# Substitutions in a nanobody against a toxin-antitoxin translational repressor

The target was the cytotoxic translational repressor of a toxin-antitoxin stability system from Methanosarcinales.

Target sequence, possibly a single domain: MSYDVLIERNAIREIKKFPKHDIQRIKETLKKLPDFPTGLDVKKLAGTRNIYRVRAGDYRILVELEINTLKVFSVIHRKQAYK

Starting nanobody, numbered sequentially along the chain: QVQLVESGGGSVQAGGSLRLSCAASGSTSSLRVMGWFRQAPGKEREGVAALWTDVGGTYYADSVKGRFTVSLDNAKNTVYLQMNSLKPEDTALYYCAAIDEDDSFGPEPEDYDYWGQGTQVTVSA

Predicted structure:
């Protein structure tokens, strides 16, 4: 069973601001999301039912897990990650 | 060099469905994003949906979420836009577009390298 990956507009806007080599690195991680959590560095965010943080080098990909869908709603640098 | 040819447009009553197709030919292995745009008379071209062929993810504009679905048939190099629950506001010329660069992410029109000629969708009340 694999997930459908939906990339939200906010996440797109954030990714486009990063340096090109970092965008490539983020894409390599995004390619693995259909098989979530296999092969990924994943942590569930405390206090949430269905939000996870996936590591991509110095970046954190924030996803909301729904029935058969992962919604990528934010991508932020680890220094700017809340908490 | 990539050519994009849209088909499947037409007239339908509100609440109806249509499926658009965009056949890609030429050097298609280098394509990274395929998207759908639309332009109504007197309005600017707007992004409707996109599919990252290298990532497998999708994007939808808020106005079409839950009603439209983009999909890819790799064997045919064809991307589809399934449009359900159509509204008169969906009336527009629909364009297929593609991005040919690893570091581009869309979904803005200026990000796209290749464009089709468009196929008309008309939704009557």

All structures and binding effects described here were predicted from computer models, and none was measured.

## Step 1: p.Asp102Asn

The binder's Asp102, in CDR3, made a backbone hydrogen bond with target Lys27. With asparagine here, the design ranked about level with its parent, the starting nanobody, which was retained. Asn102 only grazed Lys27, suggesting that neither the bond nor the negative charge mattered much.

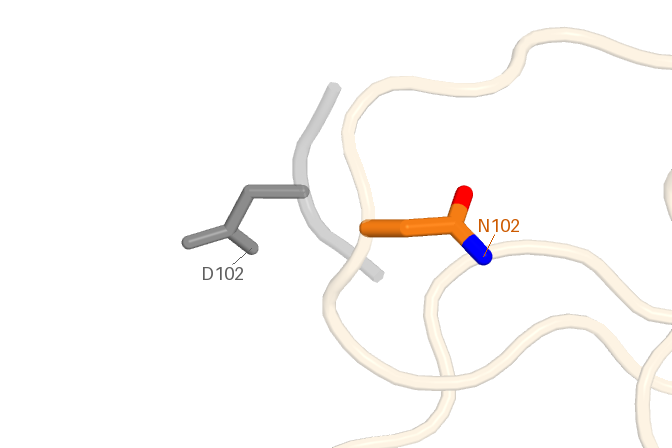
p.Asp102Asn with the old binder laid onto the new pose, old side chain gray and new orange; target residues, blue in these close-ups, are too distant to be drawn. Each close-up shows one of several predicted models, with close polar atoms joined by dashes; the text counts only contacts that most of the models share.

## Step 2: p.Tyr59Leu and p.Phe105Leu

Tyr59 in CDR2 lay against target Arg9 and Ile12 and hydrogen-bonded to Arg9. Phe105 in CDR3 contacted target Ile7, Ile12, Ile15, Lys27 and Leu30. The double substitution ranked far lower. Leu59 touched Glu8 and Arg9, Leu105 reached only Ile15 and Lys16, and binder Pro107 shifted from Ile12 to Arg9. Poorer coverage of the hydrophobic surface was a likely cause, though neither substitution was isolated.

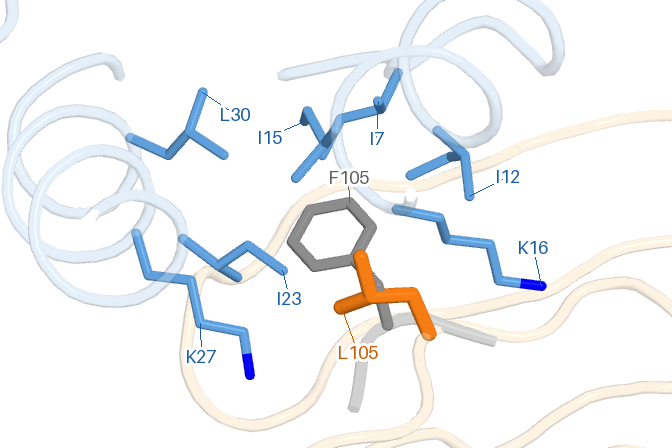
p.Phe105Leu with target Ile7, Ile12, Ile15, Lys16, Ile23, Lys27 and Leu30.

## Step 3: p.Asp102Lys

Lysine reversed the charge of Asp102, whose link to target Lys27 was a backbone hydrogen bond. The ranking hardly moved, and the parent stayed. Lys102 kept the bond, consistent with a position where side-chain charge counted for little.

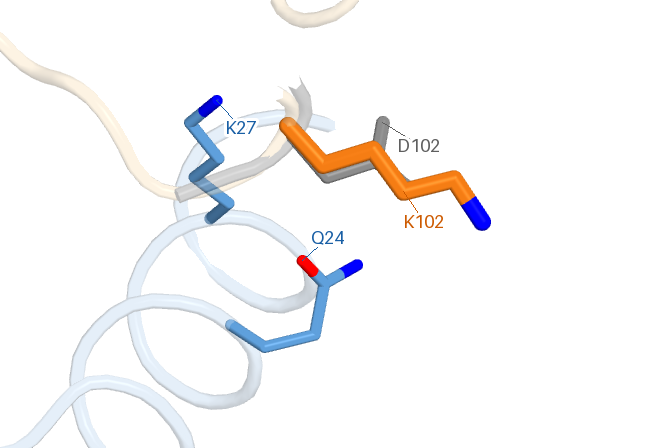
p.Asp102Lys with target Gln24 and Lys27.

## Step 4: p.Gly106Asp

Gly106 in CDR3 lightly brushed target Ile12 and Lys16. Aspartate was predicted to weaken binding greatly, even though it lay against Lys16 and formed a salt bridge with it. The contacts did not explain the loss; perhaps the loop depended on glycine's small size or backbone freedom.

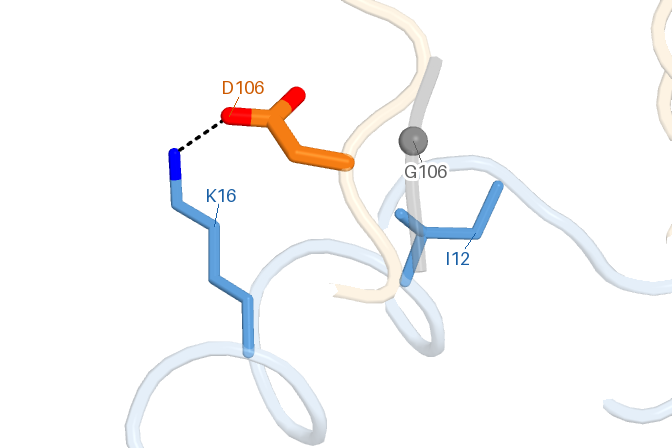
p.Gly106Asp with target Ile12 and Lys16.

## Step 5: p.Asp54Glu, p.Gly57Asn and p.Thr58Asn

In CDR2, Asp54 formed a salt bridge with target Lys27. Gly57 skimmed the target strand at Val5 and Ile7, and Thr58 paired with those residues through backbone hydrogen bonds. This variant ranked far worse and could not be placed reliably on the target. Disturbed strand pairing or a misplaced carboxylate could have been responsible.

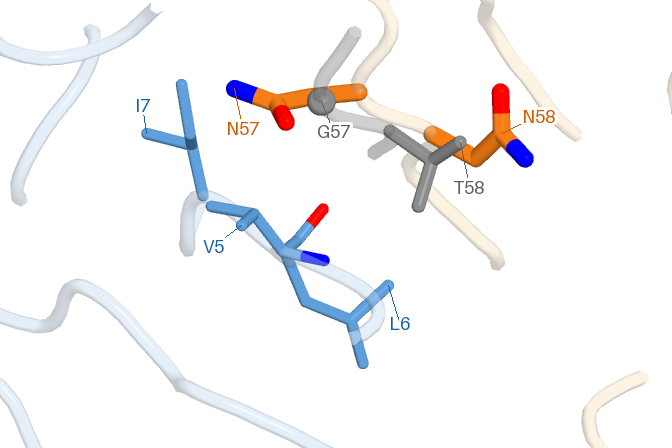
p.Thr58Asn and p.Gly57Asn with target Val5, Leu6 and Ile7.

## Step 6: p.Phe105Tyr

This substitution added a hydroxyl to the ring lying among target Ile7, Ile12, Ile15, Lys27 and Leu30. The modelled interface deteriorated sharply, leaving no dependable binding pose. The largely hydrophobic site may have lacked room or a hydrogen-bond partner for the hydroxyl.

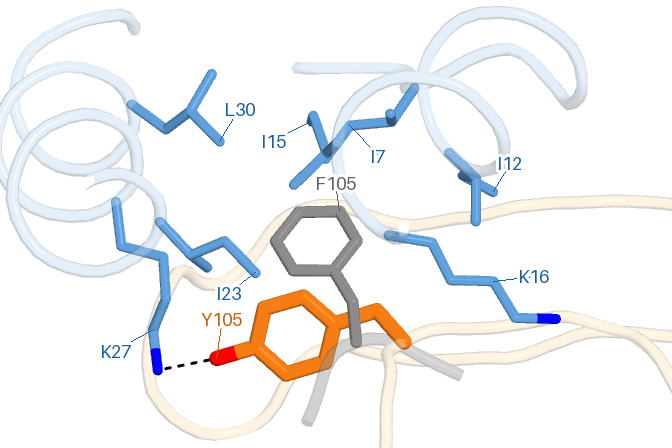
p.Phe105Tyr with target Ile7, Ile12, Ile15, Lys16, Ile23, Lys27 and Leu30.

## Step 7: p.Asp111Tyr

Asp111 in CDR3 formed a salt bridge with Lys16 on a target helix. Tyrosine ranked far lower, and its binding geometry was uncertain. A bulky neutral ring probably could not replace the charge pair.

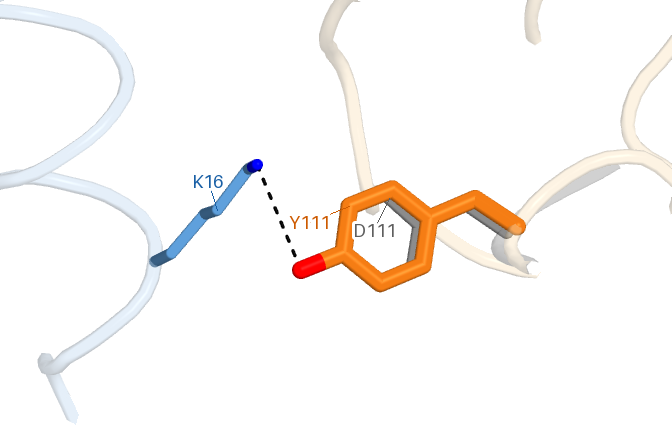
p.Asp111Tyr with target Lys16.

## Step 8: p.Asp111Phe

Phenylalanine next replaced Asp111, the partner of target Lys16. The design ranked far below the parent, with no trustworthy pose. Since both rings fared poorly, lost charge or added bulk was a likelier cause than tyrosine's hydroxyl.

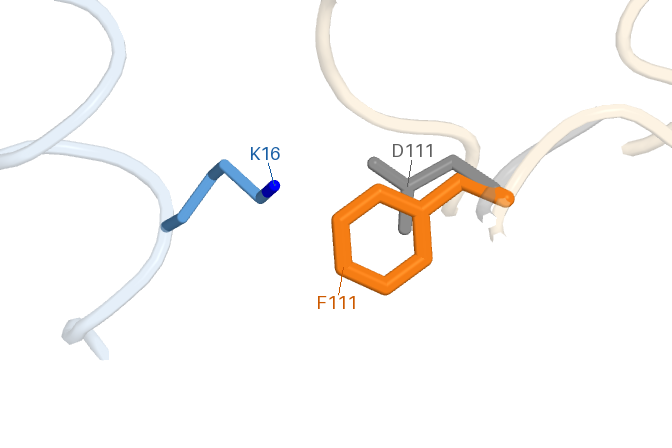
p.Asp111Phe laid onto the earlier design's pose, with target Lys16.

## Step 9: p.Trp52Phe, p.Thr53Val and p.Gly57Ala

In CDR2, Trp52 rested on target Ile7 and Ile12, Thr53 had no consistent target contact, and Gly57 skimmed Val5 and Ile7. The combination ranked higher and became the parent. Phe52 kept both isoleucine contacts, Val53 stayed off the target, and Ala57 settled against Val5 and Ile7. Binder Asp54 also fitted more closely against target Lys27. Alanine's methyl group may have filled a small hydrophobic gap, but the three contributions could not be separated.

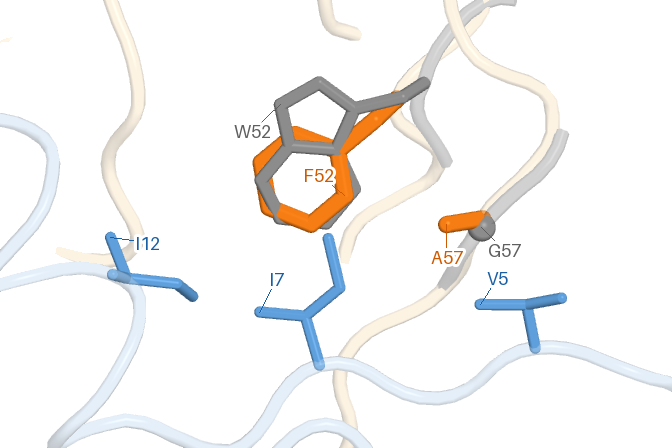
p.Trp52Phe and p.Gly57Ala with target Val5, Ile7 and Ile12.

## Step 10: p.Asp54Gly, p.Val55Tyr and p.Asp103Asn

Asp54 and Asp103 formed salt bridges with target Lys27 and Lys20, respectively, while Val55 lay against Lys27, Leu30 and Lys31. Together the substitutions were predicted to weaken binding severely, and no convincing pose emerged. Removing acids opposite a lysine-rich helix, or crowding it with tyrosine, might have been the cause.

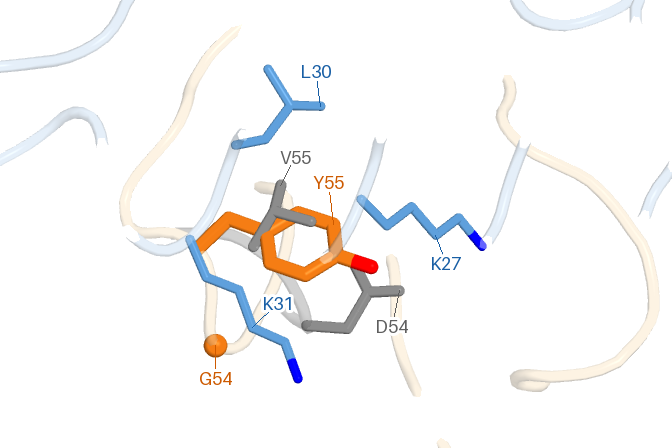
p.Val55Tyr and p.Asp54Gly with target Lys27, Leu30 and Lys31.

## Step 11: p.Asp102His and p.Phe105Asp

In this parent, Asp102 made backbone hydrogen bonds with target Gln24 and Lys27, and Phe105 contacted Ile7, Ile12, Ile15 and Lys27. The pair ranked worse. His102 had no stable contact, while Asp105 traded the hydrophobic contacts for a salt bridge with Lys27. Given the earlier tolerance at position 102, losing the ring was the likelier cause.

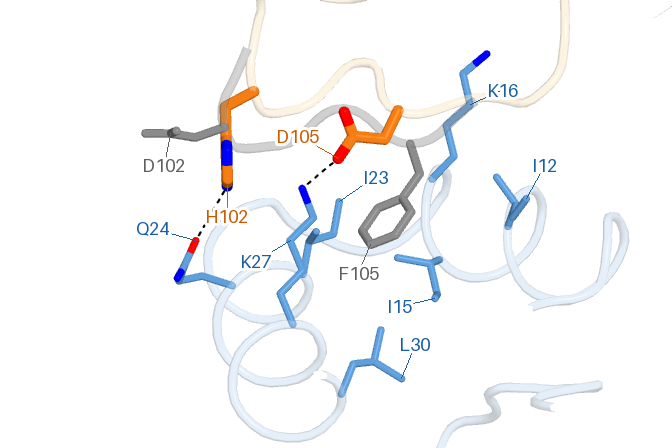
p.Phe105Asp and p.Asp102His with target Ile12, Ile15, Lys16, Ile23, Gln24, Lys27 and Leu30.

## Step 12: p.Asp54Arg and p.Asp111Lys

Asp54 paired with target Lys27, and Asp111 with target Lys16. With both charges reversed, the design ranked far lower and its placement was unresolved. Repulsion from the two lysines was a plausible reason.

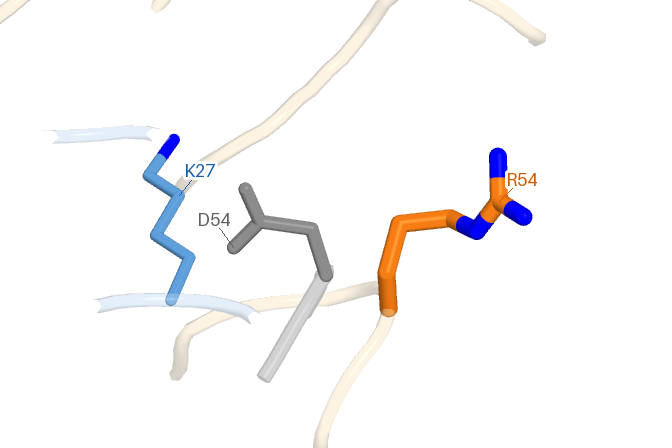
p.Asp54Arg laid onto the earlier design's pose, with target Lys27.

## Step 13: p.Asp54Asn

Asp54 both leaned on target Lys27 and formed a salt bridge with it. Substituting its neutral amide made the modelled interface deteriorate greatly. Asn54 lost Lys27 and only brushed Lys31. Because the two side chains are nearly the same size, this pointed to the charge as important.

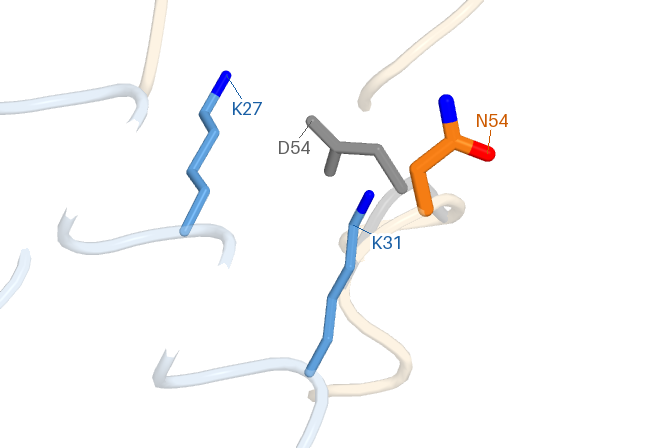
p.Asp54Asn with target Lys27 and Lys31.

## Step 14: p.Tyr59Glu and p.Gly106Trp

Tyr59 covered target Arg9 and Ile12 and hydrogen-bonded to Arg9, while Gly106 just reached Ile12 and Lys16. The variant ranked far worse. Glu59 still touched Arg9 and Ile12, adding a salt bridge to Arg9, and Trp106 lay against Lys16. However, binder Phe52 lost target Ile7, and binder Asp102 lost its backbone bonds. The substitutions may have shifted the binder enough to outweigh the new charge pair.

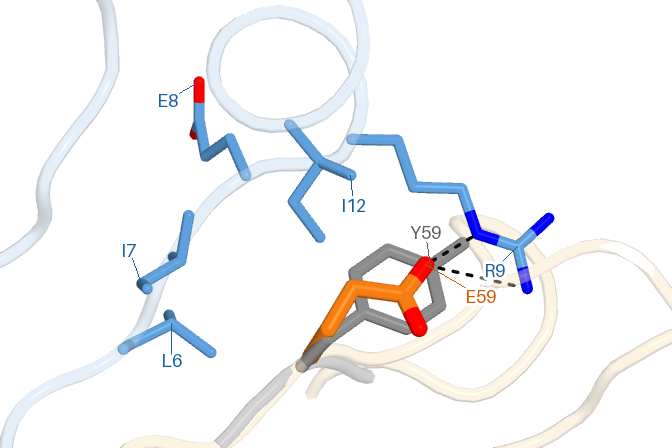
p.Tyr59Glu with target Leu6, Ile7, Glu8, Arg9 and Ile12.

## Step 15: p.Gly106Trp and p.Asp111Glu

Gly106 sat at the edge of target Ile12 and Lys16, and Asp111 paired with Lys16. This combination ranked lower than the parent. Glu111 preserved the salt bridge and Trp106 made only glancing contact, but binder Phe52 and Val55 lost target Ile7 and Leu30, respectively. Both designs carrying Trp106 lost the Phe52 contact with Ile7, hinting that bulk there displaced the binder.

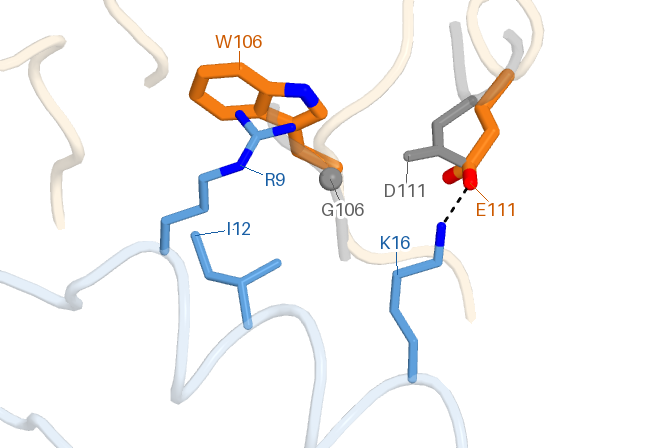
p.Gly106Trp and p.Asp111Glu with target Arg9, Ile12 and Lys16.

## Step 16: p.Pro107Val

Pro107 in CDR3 rested against target Ile12. Valine was predicted to strengthen binding, and this design became the parent. Val107 kept the Ile12 contact, while binder Asp54 fitted less closely against Lys27, Asp102 lost its bond to Gln24, and Asp103 lost its salt bridge with Lys20. These contacts did not account for the gain; releasing proline's backbone constraint may have helped the loop settle.

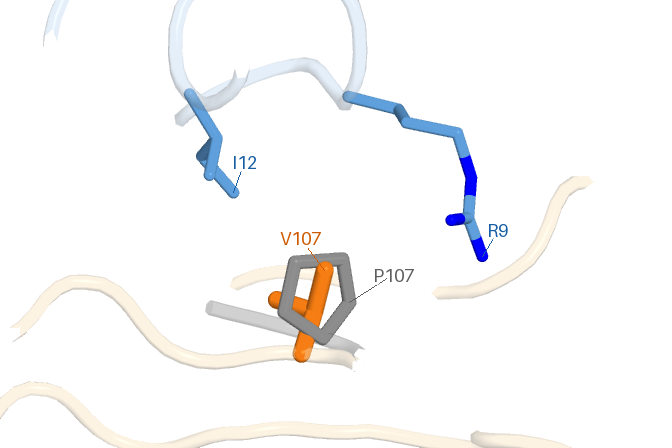
p.Pro107Val with target Arg9 and Ile12.

## Step 17: p.Phe52Lys and p.Asp111Asn

Phe52 covered target Ile7 and Ile12, and Asp111 paired with target Lys16. The variant ranked far lower, without a credible pose. Either a charge on the hydrophobic patch or the missing carboxylate could have explained this.

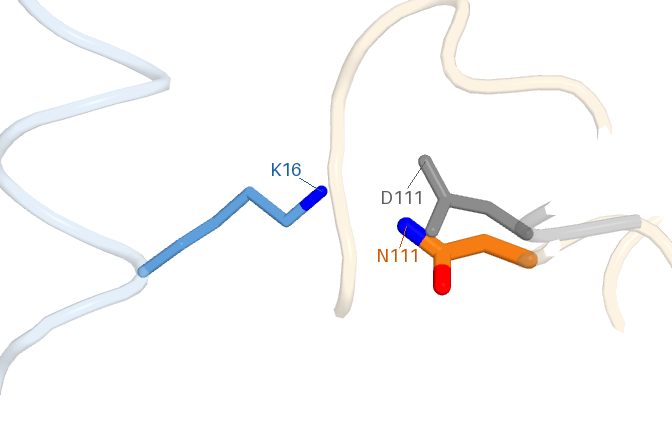
p.Asp111Asn laid onto the earlier design's pose, with target Lys16.

## Step 18: p.Asp103Gly and p.Tyr112Phe

In the current parent's CDR3, Asp103 formed a salt bridge with target Lys27, and Tyr112 made no lasting target contact. The modelled interface improved, and both substitutions were carried forward. Neither new residue consistently touched the target. Binder Phe105 gained contact with Ile12 but lost Leu30, and Tyr59 lost its hydrogen bond to Arg9. The benefit was probably indirect, perhaps through loop shape, and could not be assigned to either substitution.

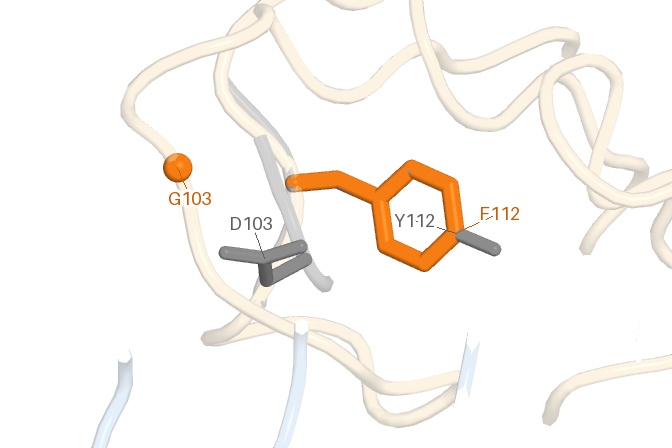
p.Asp103Gly and p.Tyr112Phe with the old binder laid onto the new pose; no target residue is near enough to be drawn.

## Step 19: p.Tyr59Arg, p.Ser104Asn and p.Asp111Glu

Tyr59 lay against target Arg9 and Ile12, Ser104 in CDR3 grazed Lys16, and Asp111 paired with Lys16. The design ranked far worse and could not be positioned with confidence. Arginine facing Arg9 may have been repelled, although the other substitutions could have contributed.

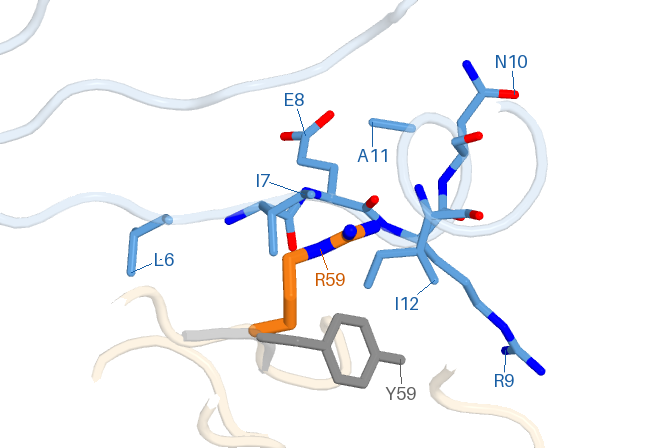
p.Tyr59Arg laid onto the earlier design's pose, with target residues Leu6 through Ile12.

## The final design and the target's preferences

The best design came from step 18 and carried p.Trp52Phe, p.Thr53Val, p.Gly57Ala, p.Asp103Gly, p.Pro107Val and p.Tyr112Phe. It ranked far higher than the starting nanobody, with a confidently predicted interface.

Final sequence: QVQLVESGGGSVQAGGSLRLSCAASGSTSSLRVMGWFRQAPGKEREGVAALFVDVGATYYADSVKGRFTVSLDNAKNTVYLQMNSLKPEDTALYYCAAIDEDGSFGVEPEDFDYWGQGTQVTVSA

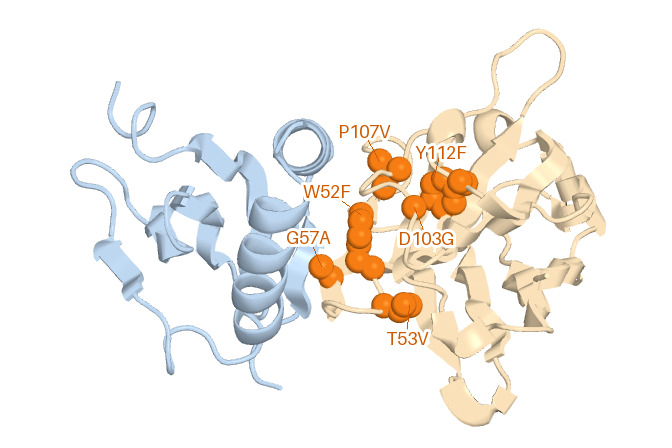
The final complex, target pale blue and binder pale orange, with side chains that differ from the start as orange spheres.

The predictions favored nonpolar side chains over the target's hydrophobic patch. Binder Phe105 contacted Ile7, Ile12, Ile15, Ile23 and Lys27, with Phe52 on Ile7 and Ile12, Val107 on Ile12, and Tyr59 on Arg9 and Ile12. Binder Val55 covered Lys27, Leu30 and Lys31. Along the target strand, binder Thr58 paired backbones with Val5 and Ile7, flanked by the small Ala57 on Val5 and framework Tyr60 on Leu6.

Around this core, the models favored aspartates at binder positions 54 and 111, facing target Lys27 and Lys16. Binder Glu108 and Lys65 also formed salt bridges with target Arg9 and Glu8, although neither was varied. Position 102 tolerated asparagine or lysine, and the acid at 103 was dispensable.

The predictions disfavored designs that neutralized or reversed Asp54 or Asp111, replaced Phe105 or Tyr59, or added a side chain at Gly106, though Tyr59 was only changed in combination. New salt bridges at positions 59, 105 and 106 all appeared in lower-ranking designs, so the predictions favored preserving the hydrophobic fit and the two key aspartates over adding charge pairs at those sites.